# Side-chain swaps in an antibody Fv directed at cytochrome-b5 reductase

The target was a cytochrome-b5 reductase from the Pentapetalae, a group of flowering plants; the sequence may represent a single domain. The site combined strands, loops and a short helix, and the binder was an antibody Fv. All structures and changes in binding were computed, and none was checked by experiment.

Target sequence: NVPNTPCVFLGCLDPEKFKDFKLVKRTQLSHNVAKFKFALPTPTSVLGLPIGQHISCRGKDSLNEDVVKPYTPTTLDSDVGYFELVIKMYPQGRMSQHFQVMCEGDYLAVKGPK

Starting design: VH: QVQLVQSGAEVKKPGSSVKVSCKASGGTSSSFQISWVRQAPGQGLEWMGWILSYNNKTNYAQKFQGRVIITADESSNTAYMELNSLKSEDTAVYYCAKRSEIYSDDDSGSPVYVLGIWGQGTMVTVSS VL: DIVLTQTPLSLPVSLGDQASISCRSSQSRLNSKANDNLHWYLQKPGQSPKLLIYKVSNRASGVPDRFSGSGSGTDFTLKISRVEAEDLGVYFCSQGFLLTPSTFGAGTKLELK

Backbone model:
Amino acid sequence: NVPNTPCVFLGCLDPEKFKDFKLVKRTQLSHNVAKFKFALPTPTSVLGLPIGQHISCRGKDSLNEDVVKPYTPTTLDSDVGYFELVIKMYPQGRMSQHFQVMCEGDYLAVKGPK
Amino acid sequence: QVQLVQSGAEVKKPGSSVKVSCKASGGTSSSFQISWVRQAPGQGLEWMGWILSYNNKTNYAQKFQGRVIITADESSNTAYMELNSLKSEDTAVYYCAKRSEIYSDDDSGSPVYVLGIWGQGTMVTVSS
Amino acid sequence: DIVLTQTPLSLPVSLGDQASISCRSSQSRLNSKANDNLHWYLQKPGQSPKLLIYKVSNRASGVPDRFSGSGSGTDFTLKISRVEAEDLGVYFCSQGFLLTPSTFGAGTKLELK
């Protein structure tokens, strides 16, 4: 199920609601750093993240508790159709636990900009 | 749509090992999580462990720690489960199952993960 | 270590009966918002298990509305409002989290009297 809400702030984000974005590629960069590429609803969509702002990502930790943490994509709105996160994963980090097991085809809940 | 096809039935002697294969087809994803679950005759389901294909990270049930080895070959979309030092109590149907994500259409929480796709099962009989 | 206790282990019924199956989880840390990753699978004779209910009360695709799930905390229930022949088999509850293994109850065999 793909979110079908139109982009309301010149992009795909909603500052009040989490929207789900599909993980389309995971690339391991080192033993504890990976790049996560997420698709936007169309190949021409932009994320809508102004320079200097961030997104909030929601996941589950190992105790099945919700965790929300801020991230800044490495991509810009000029990178249409996708956004990427480069994440260093810490064994004790709660959101890191979520990213550690994400497989291509899974979704990430994202809210912003902030 | 993804299908999981497992290797055929095996008859083994106590003390030996078995290696069951589970080939995924019909999907577009290059990474996956496969669980192995067994079912002794007339009994329930018993989770043995899972593997993540992209880095071969495994998690084993404590009961099978030291006897089970789960591996994956991403290039052939195949996972394997090897169970060593077989005993008669290991006689069971062995299933592989792929993790599926159920996407929530509201802000009700994190995605839901289930064992959504199951192989047909592989009967392993351990007898002298 | 999560232990799921199902009752009953055998449930003889007549076609058309209402059936109710209970599952109790040893995991007490669940809250209503984190929600219960409690699922139900049906294994028909000679077949692999198939997902029936996910996240306590949501029916999987193609599952008739005579199946309903409920519960919270540690106590969960699967109900069948009118049992049909195709509903016979073994029902398993299951609980698991993103990073932890799936756990299954012992199963409840729904069978004709």

Heavy- and light-chain residues carry the prefixes H: and L:, and target residues carry none. Numbering runs sequentially along each chain rather than following an antibody scheme. Each round altered the working design, the best so far, and was judged against it.

## Round 1: H:L52W

H:L52, in CDR-H2, lay against V101 of the target helix and was swapped for tryptophan. The change was predicted to be strongly destabilizing for binding and was discarded. The variant could not be placed reliably, so its contacts were unknown; the indole may have been too bulky for this spot.

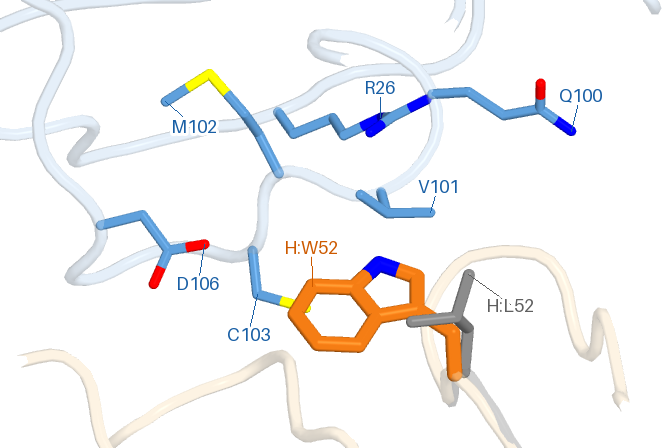
H:L52W laid onto the earlier design's pose near R26, Q100 and V101, with the old side chain gray, the new one orange and target residues blue. Each close-up shows one of several predicted models, with close polar atoms joined by dashes; a bond that most other predictions lack is treated as absent in the text.

## Round 2: H:Y54W

H:Y54, also in CDR-H2, rested on R26 and hydrogen-bonded to it and to the Q100 backbone. With tryptophan there, the model indicated a worse binder, and tyrosine stayed. No trustworthy pose emerged, but a larger ring lacking the hydroxyl plausibly could not reproduce those bonds.

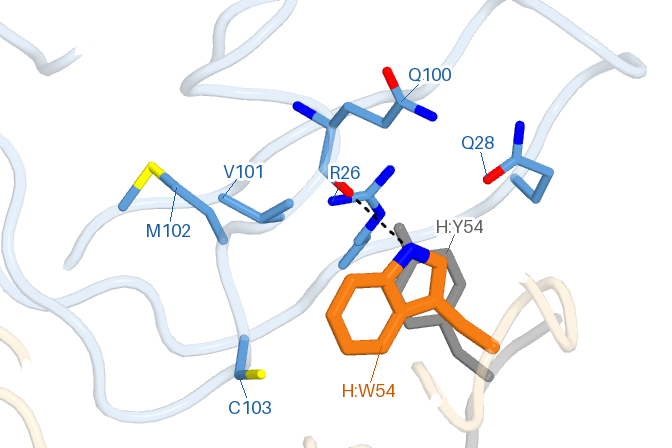
H:Y54W near R26, Q28 and Q100.

## Round 3: H: unchanged, L:L98I

L:L98, in CDR-L3, made nonpolar contact with V101. After its replacement by isoleucine, predicted affinity held, and the swap was not adopted. Isoleucine also met V101, suggesting that either isomer could cover it.

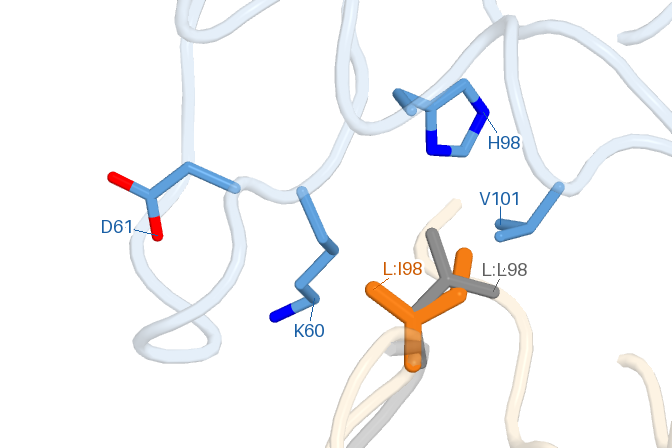
L:L98I near H98 and V101.

## Round 4: L:A34Y

L:A34, in CDR-L1, only grazed N64. The tyrosine variant showed essentially unchanged binding in the model and was set aside. The ring merely brushed K60 and D66, apparently burying too little surface to matter.

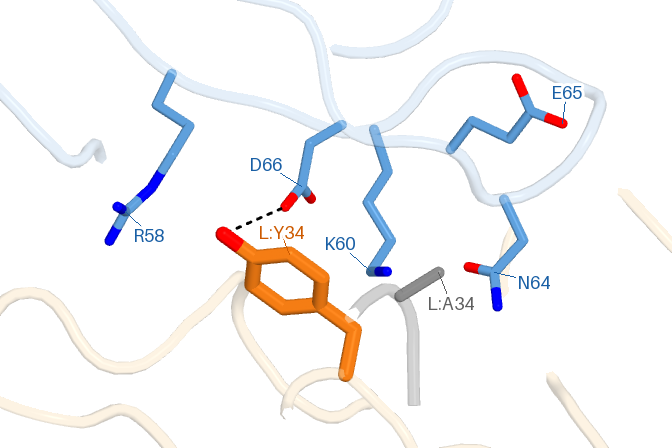
L:A34Y near K60, N64 and D66.

## Round 5: H:S30R

H:S30, in CDR-H1, hydrogen-bonded to E104 through backbone and side chain. Arginine was predicted to be neutral for binding and was not kept. Despite its complementary charge, it scarcely reached E104. Elsewhere, the H:G109 backbone gained a bond to R58 and H:Y103 lost its bond to D20, so gains and losses may have offset each other.

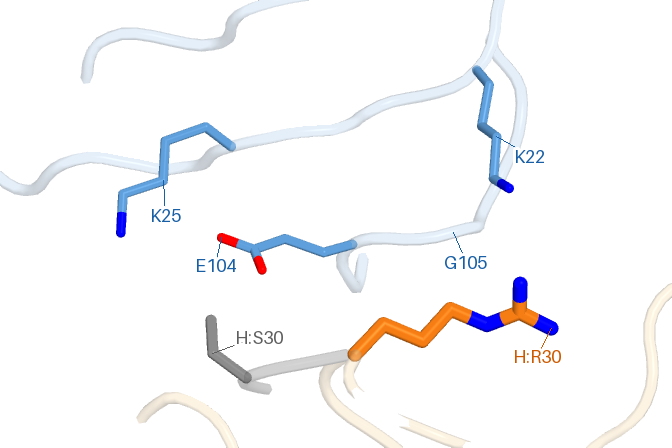
H:S30R near K22, K25 and E104.

## Round 6: H:R99K

H:R99, in CDR-H3, formed a salt bridge with D106 and a hydrogen bond to the V101 backbone. The lysine variant was computed to be a poorer binder and was dropped. Its pose was uncertain. Because lysine kept the charge, the reach and branched bonding geometry of arginine probably mattered.

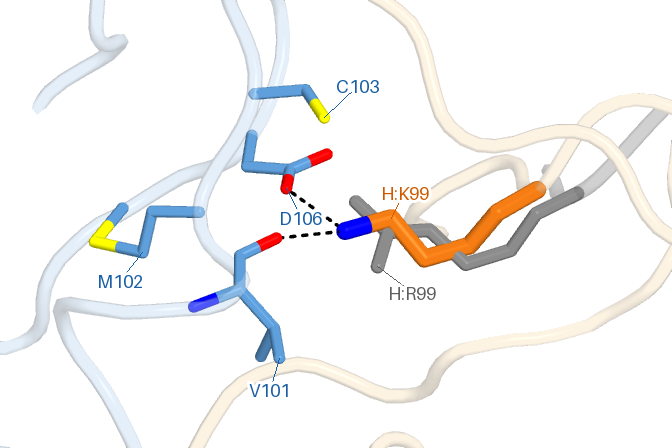
H:R99K near V101 and D106.

## Round 7: L:A34S and L:F97I

These swaps replaced L:A34, at the fringe of N64, and L:F97, a CDR-L3 residue lying against N64. Predicted affinity stayed about level, and neither was retained. The serine found no lasting partner, while the isoleucine contacted L63 and N64. An aromatic ring seemed dispensable here, although the swaps were not tested separately.

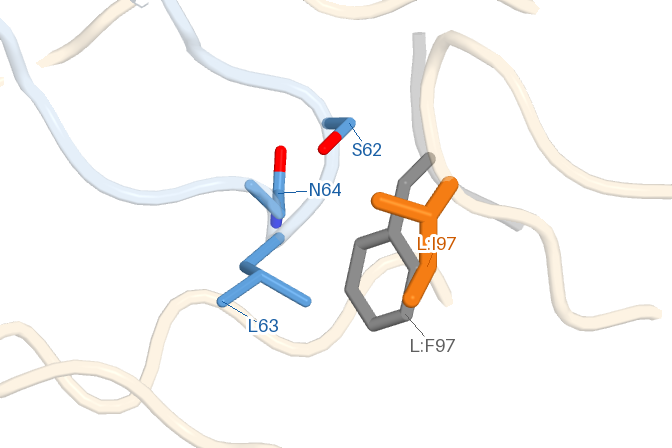
L:F97I near S62, L63 and N64.

## Round 8: L:R29Y

L:R29, in CDR-L1, made only glancing contact with L63. The tyrosine variant showed similar predicted binding, leaving the working design unaltered. Tyrosine did not engage the target steadily, and new packing of L:N31 on E65 apparently added little.

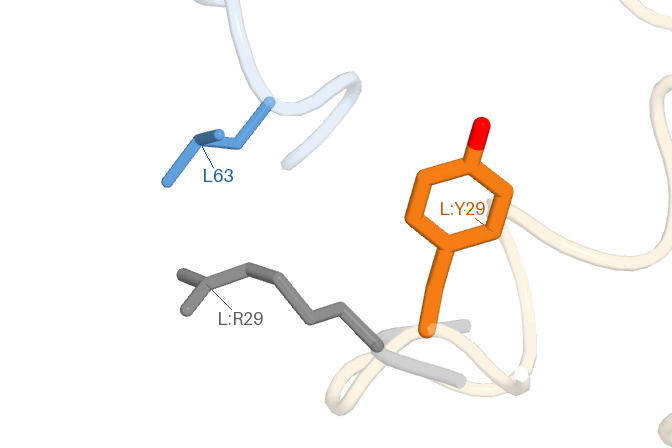
L:R29Y near L63.

## Round 9: L:N35Y

L:N35, another CDR-L1 residue, had no persistent target contact. Its swap to tyrosine was modelled as neutral and was not carried forward. The ring likewise found no partner, probably because the position was too remote.

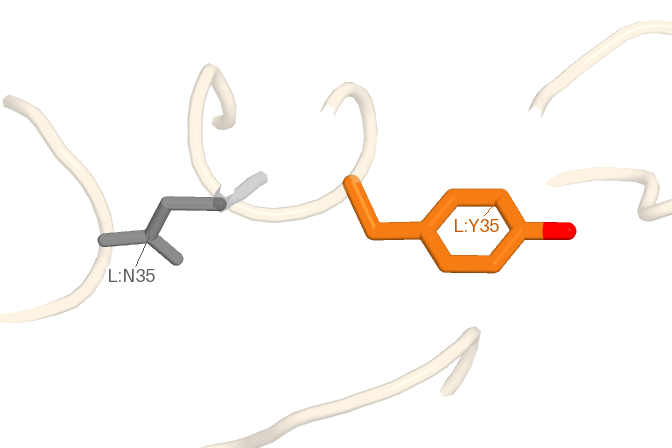
L:N35Y, with the old binder laid onto the new pose and no target residue close enough to be drawn.

## Round 10: H:E101L

H:E101, in CDR-H3, lay against D106 and Y107 and bonded to the Y107 backbone, but put its negative charge near that of D106. Leucine was, by prediction, a neutral change and was passed over. It contacted only D106, so relief of the repulsion may have been cancelled by losing the Y107 interactions.

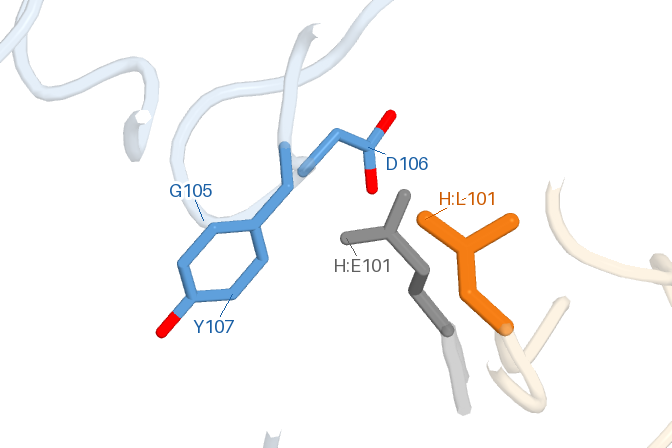
H:E101L near G105, D106 and Y107.

## Round 11: H:P111H

H:P111, in CDR-H3, hardly touched Y107. As a result of its swap to histidine, predicted affinity rose sharply, and the variant became the working design. Histidine hydrogen-bonded to D20 and the Y107 backbone and packed against D20, Y107 and L108, while H:Y103 gave up its bond to D20. A polar ring probably suited this partly acidic, partly nonpolar patch, though removing proline may also have freed the loop.

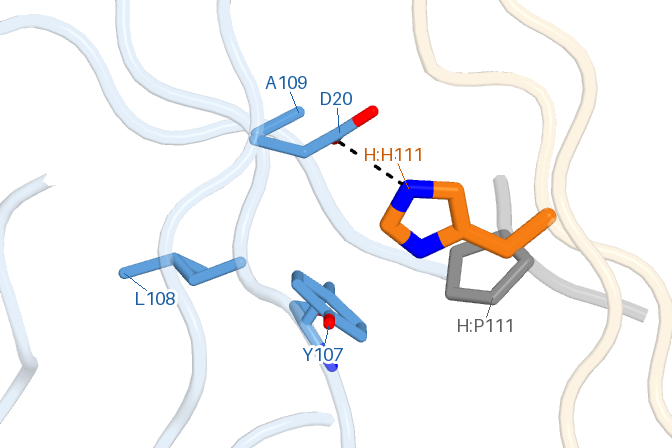
H:P111H near D20, Y107, L108 and A109.

## Round 12: H:Y103R

H:Y103, in CDR-H3, still lay against D20 and Y107. The arginine variant showed improved binding in the model and became the working design. Arginine preserved that packing and added a salt bridge to D20, the likely source of the gain. H:S110 also acquired a hydrogen bond to D66, while L:L99 lost contact with D61.

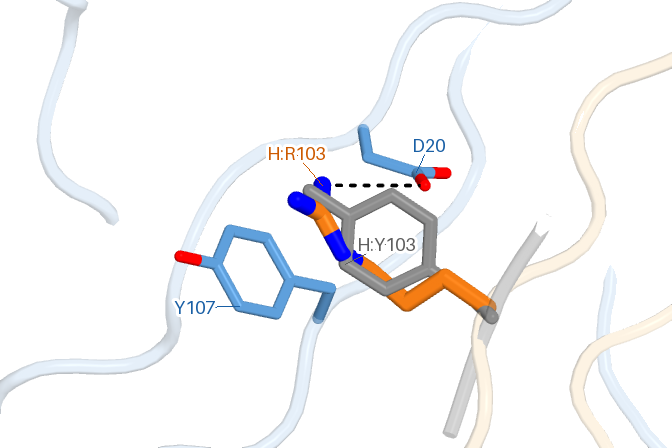
H:Y103R near D20 and Y107.

## Round 13: H:E101Q and L:K33N

H:E101 still sat by D106 and Y107, whereas L:K33, in CDR-L1, had no regular partner. Together the swaps were predicted to stabilize binding, and both entered the working design. Glutamine removed the like charge while keeping the packing and the Y107 backbone bond, which leucine had not managed. Asparagine bonded to the N64 backbone and rested on E65. Either could have supplied the gain, as neither was tried alone.

Nearby contacts shifted too. H:D107 paired backbone to backbone with F18, and L:F97 reached L63, while H:H111 let go of Y107 and H:G109 of R58.

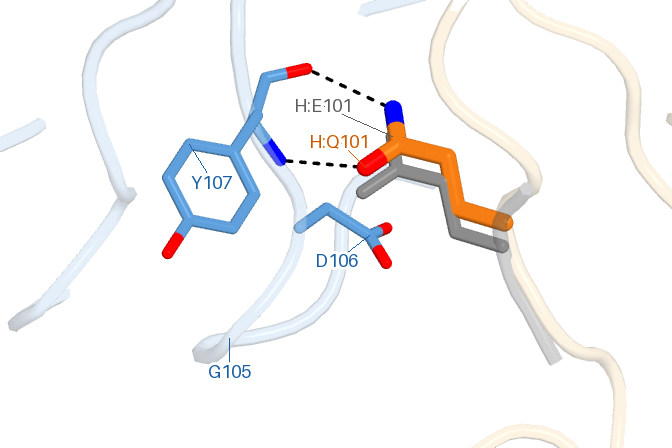
H:E101Q near G105, D106 and Y107.

## Round 14: H:S108N

H:S108, in CDR-H3, bonded through its backbone to R58. Asparagine gave a worse binder by prediction and was rejected. That bond survived, so local contacts did not explain the decline. A wider shift may have contributed: the bonds from H:S29 and H:S30 to E104 and from H:D107 to F18 disappeared, although CDR-H1 gained packing on C103 and E104, and H:G109 bonded to R58 again.

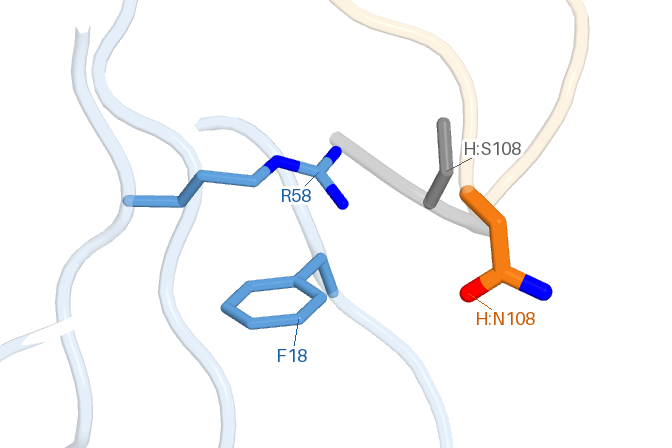
H:S108N near F18 and R58.

## The resulting design

The best design carried H:P111H, H:Y103R, H:E101Q and L:K33N. It was predicted to bind far better than the starting Fv, and its interface was modelled with confidence.

Final design: VH: QVQLVQSGAEVKKPGSSVKVSCKASGGTSSSFQISWVRQAPGQGLEWMGWILSYNNKTNYAQKFQGRVIITADESSNTAYMELNSLKSEDTAVYYCAKRSQIRSDDDSGSHVYVLGIWGQGTMVTVSS VL: DIVLTQTPLSLPVSLGDQASISCRSSQSRLNSNANDNLHWYLQKPGQSPKLLIYKVSNRASGVPDRFSGSGSGTDFTLKISRVEAEDLGVYFCSQGFLLTPSTFGAGTKLELK

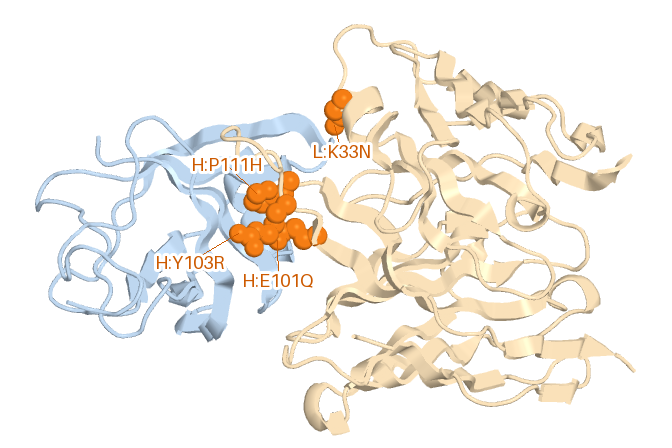
The whole final complex, with the target pale blue, the binder pale orange and side chains that differ from the start as orange spheres.

## What the target wanted from a binder

The predictions favored keeping the residues around the target helix: a compact aliphatic side chain at H:52 against V101, tyrosine at H:54 for R26 and the Q100 backbone, and arginine at H:99 for D106 and the V101 backbone. Tryptophan at H:52 or H:54 and lysine at H:99 were disfavored, as was asparagine in place of H:S108.

The clearest predicted gains came from CDR-H3 side chains able to bond with D20, namely histidine at H:111 and arginine at H:103. Neutral amides at H:101, beside D106 and Y107, and at L:33, beside N64 and E65, were favored as a pair. Removing the H:101 charge with leucine, at the cost of its hydrogen bond, brought no benefit.

CDR-L3 supplied nonpolar packing and tolerated isoleucine at L:98 and, alongside L:A34S, at L:97. Arginine opposite E104 and tyrosines on the CDR-L1 fringe added nothing. Overall, the predictions favored well-placed polar partners for the target's acids and backbone over added bulk.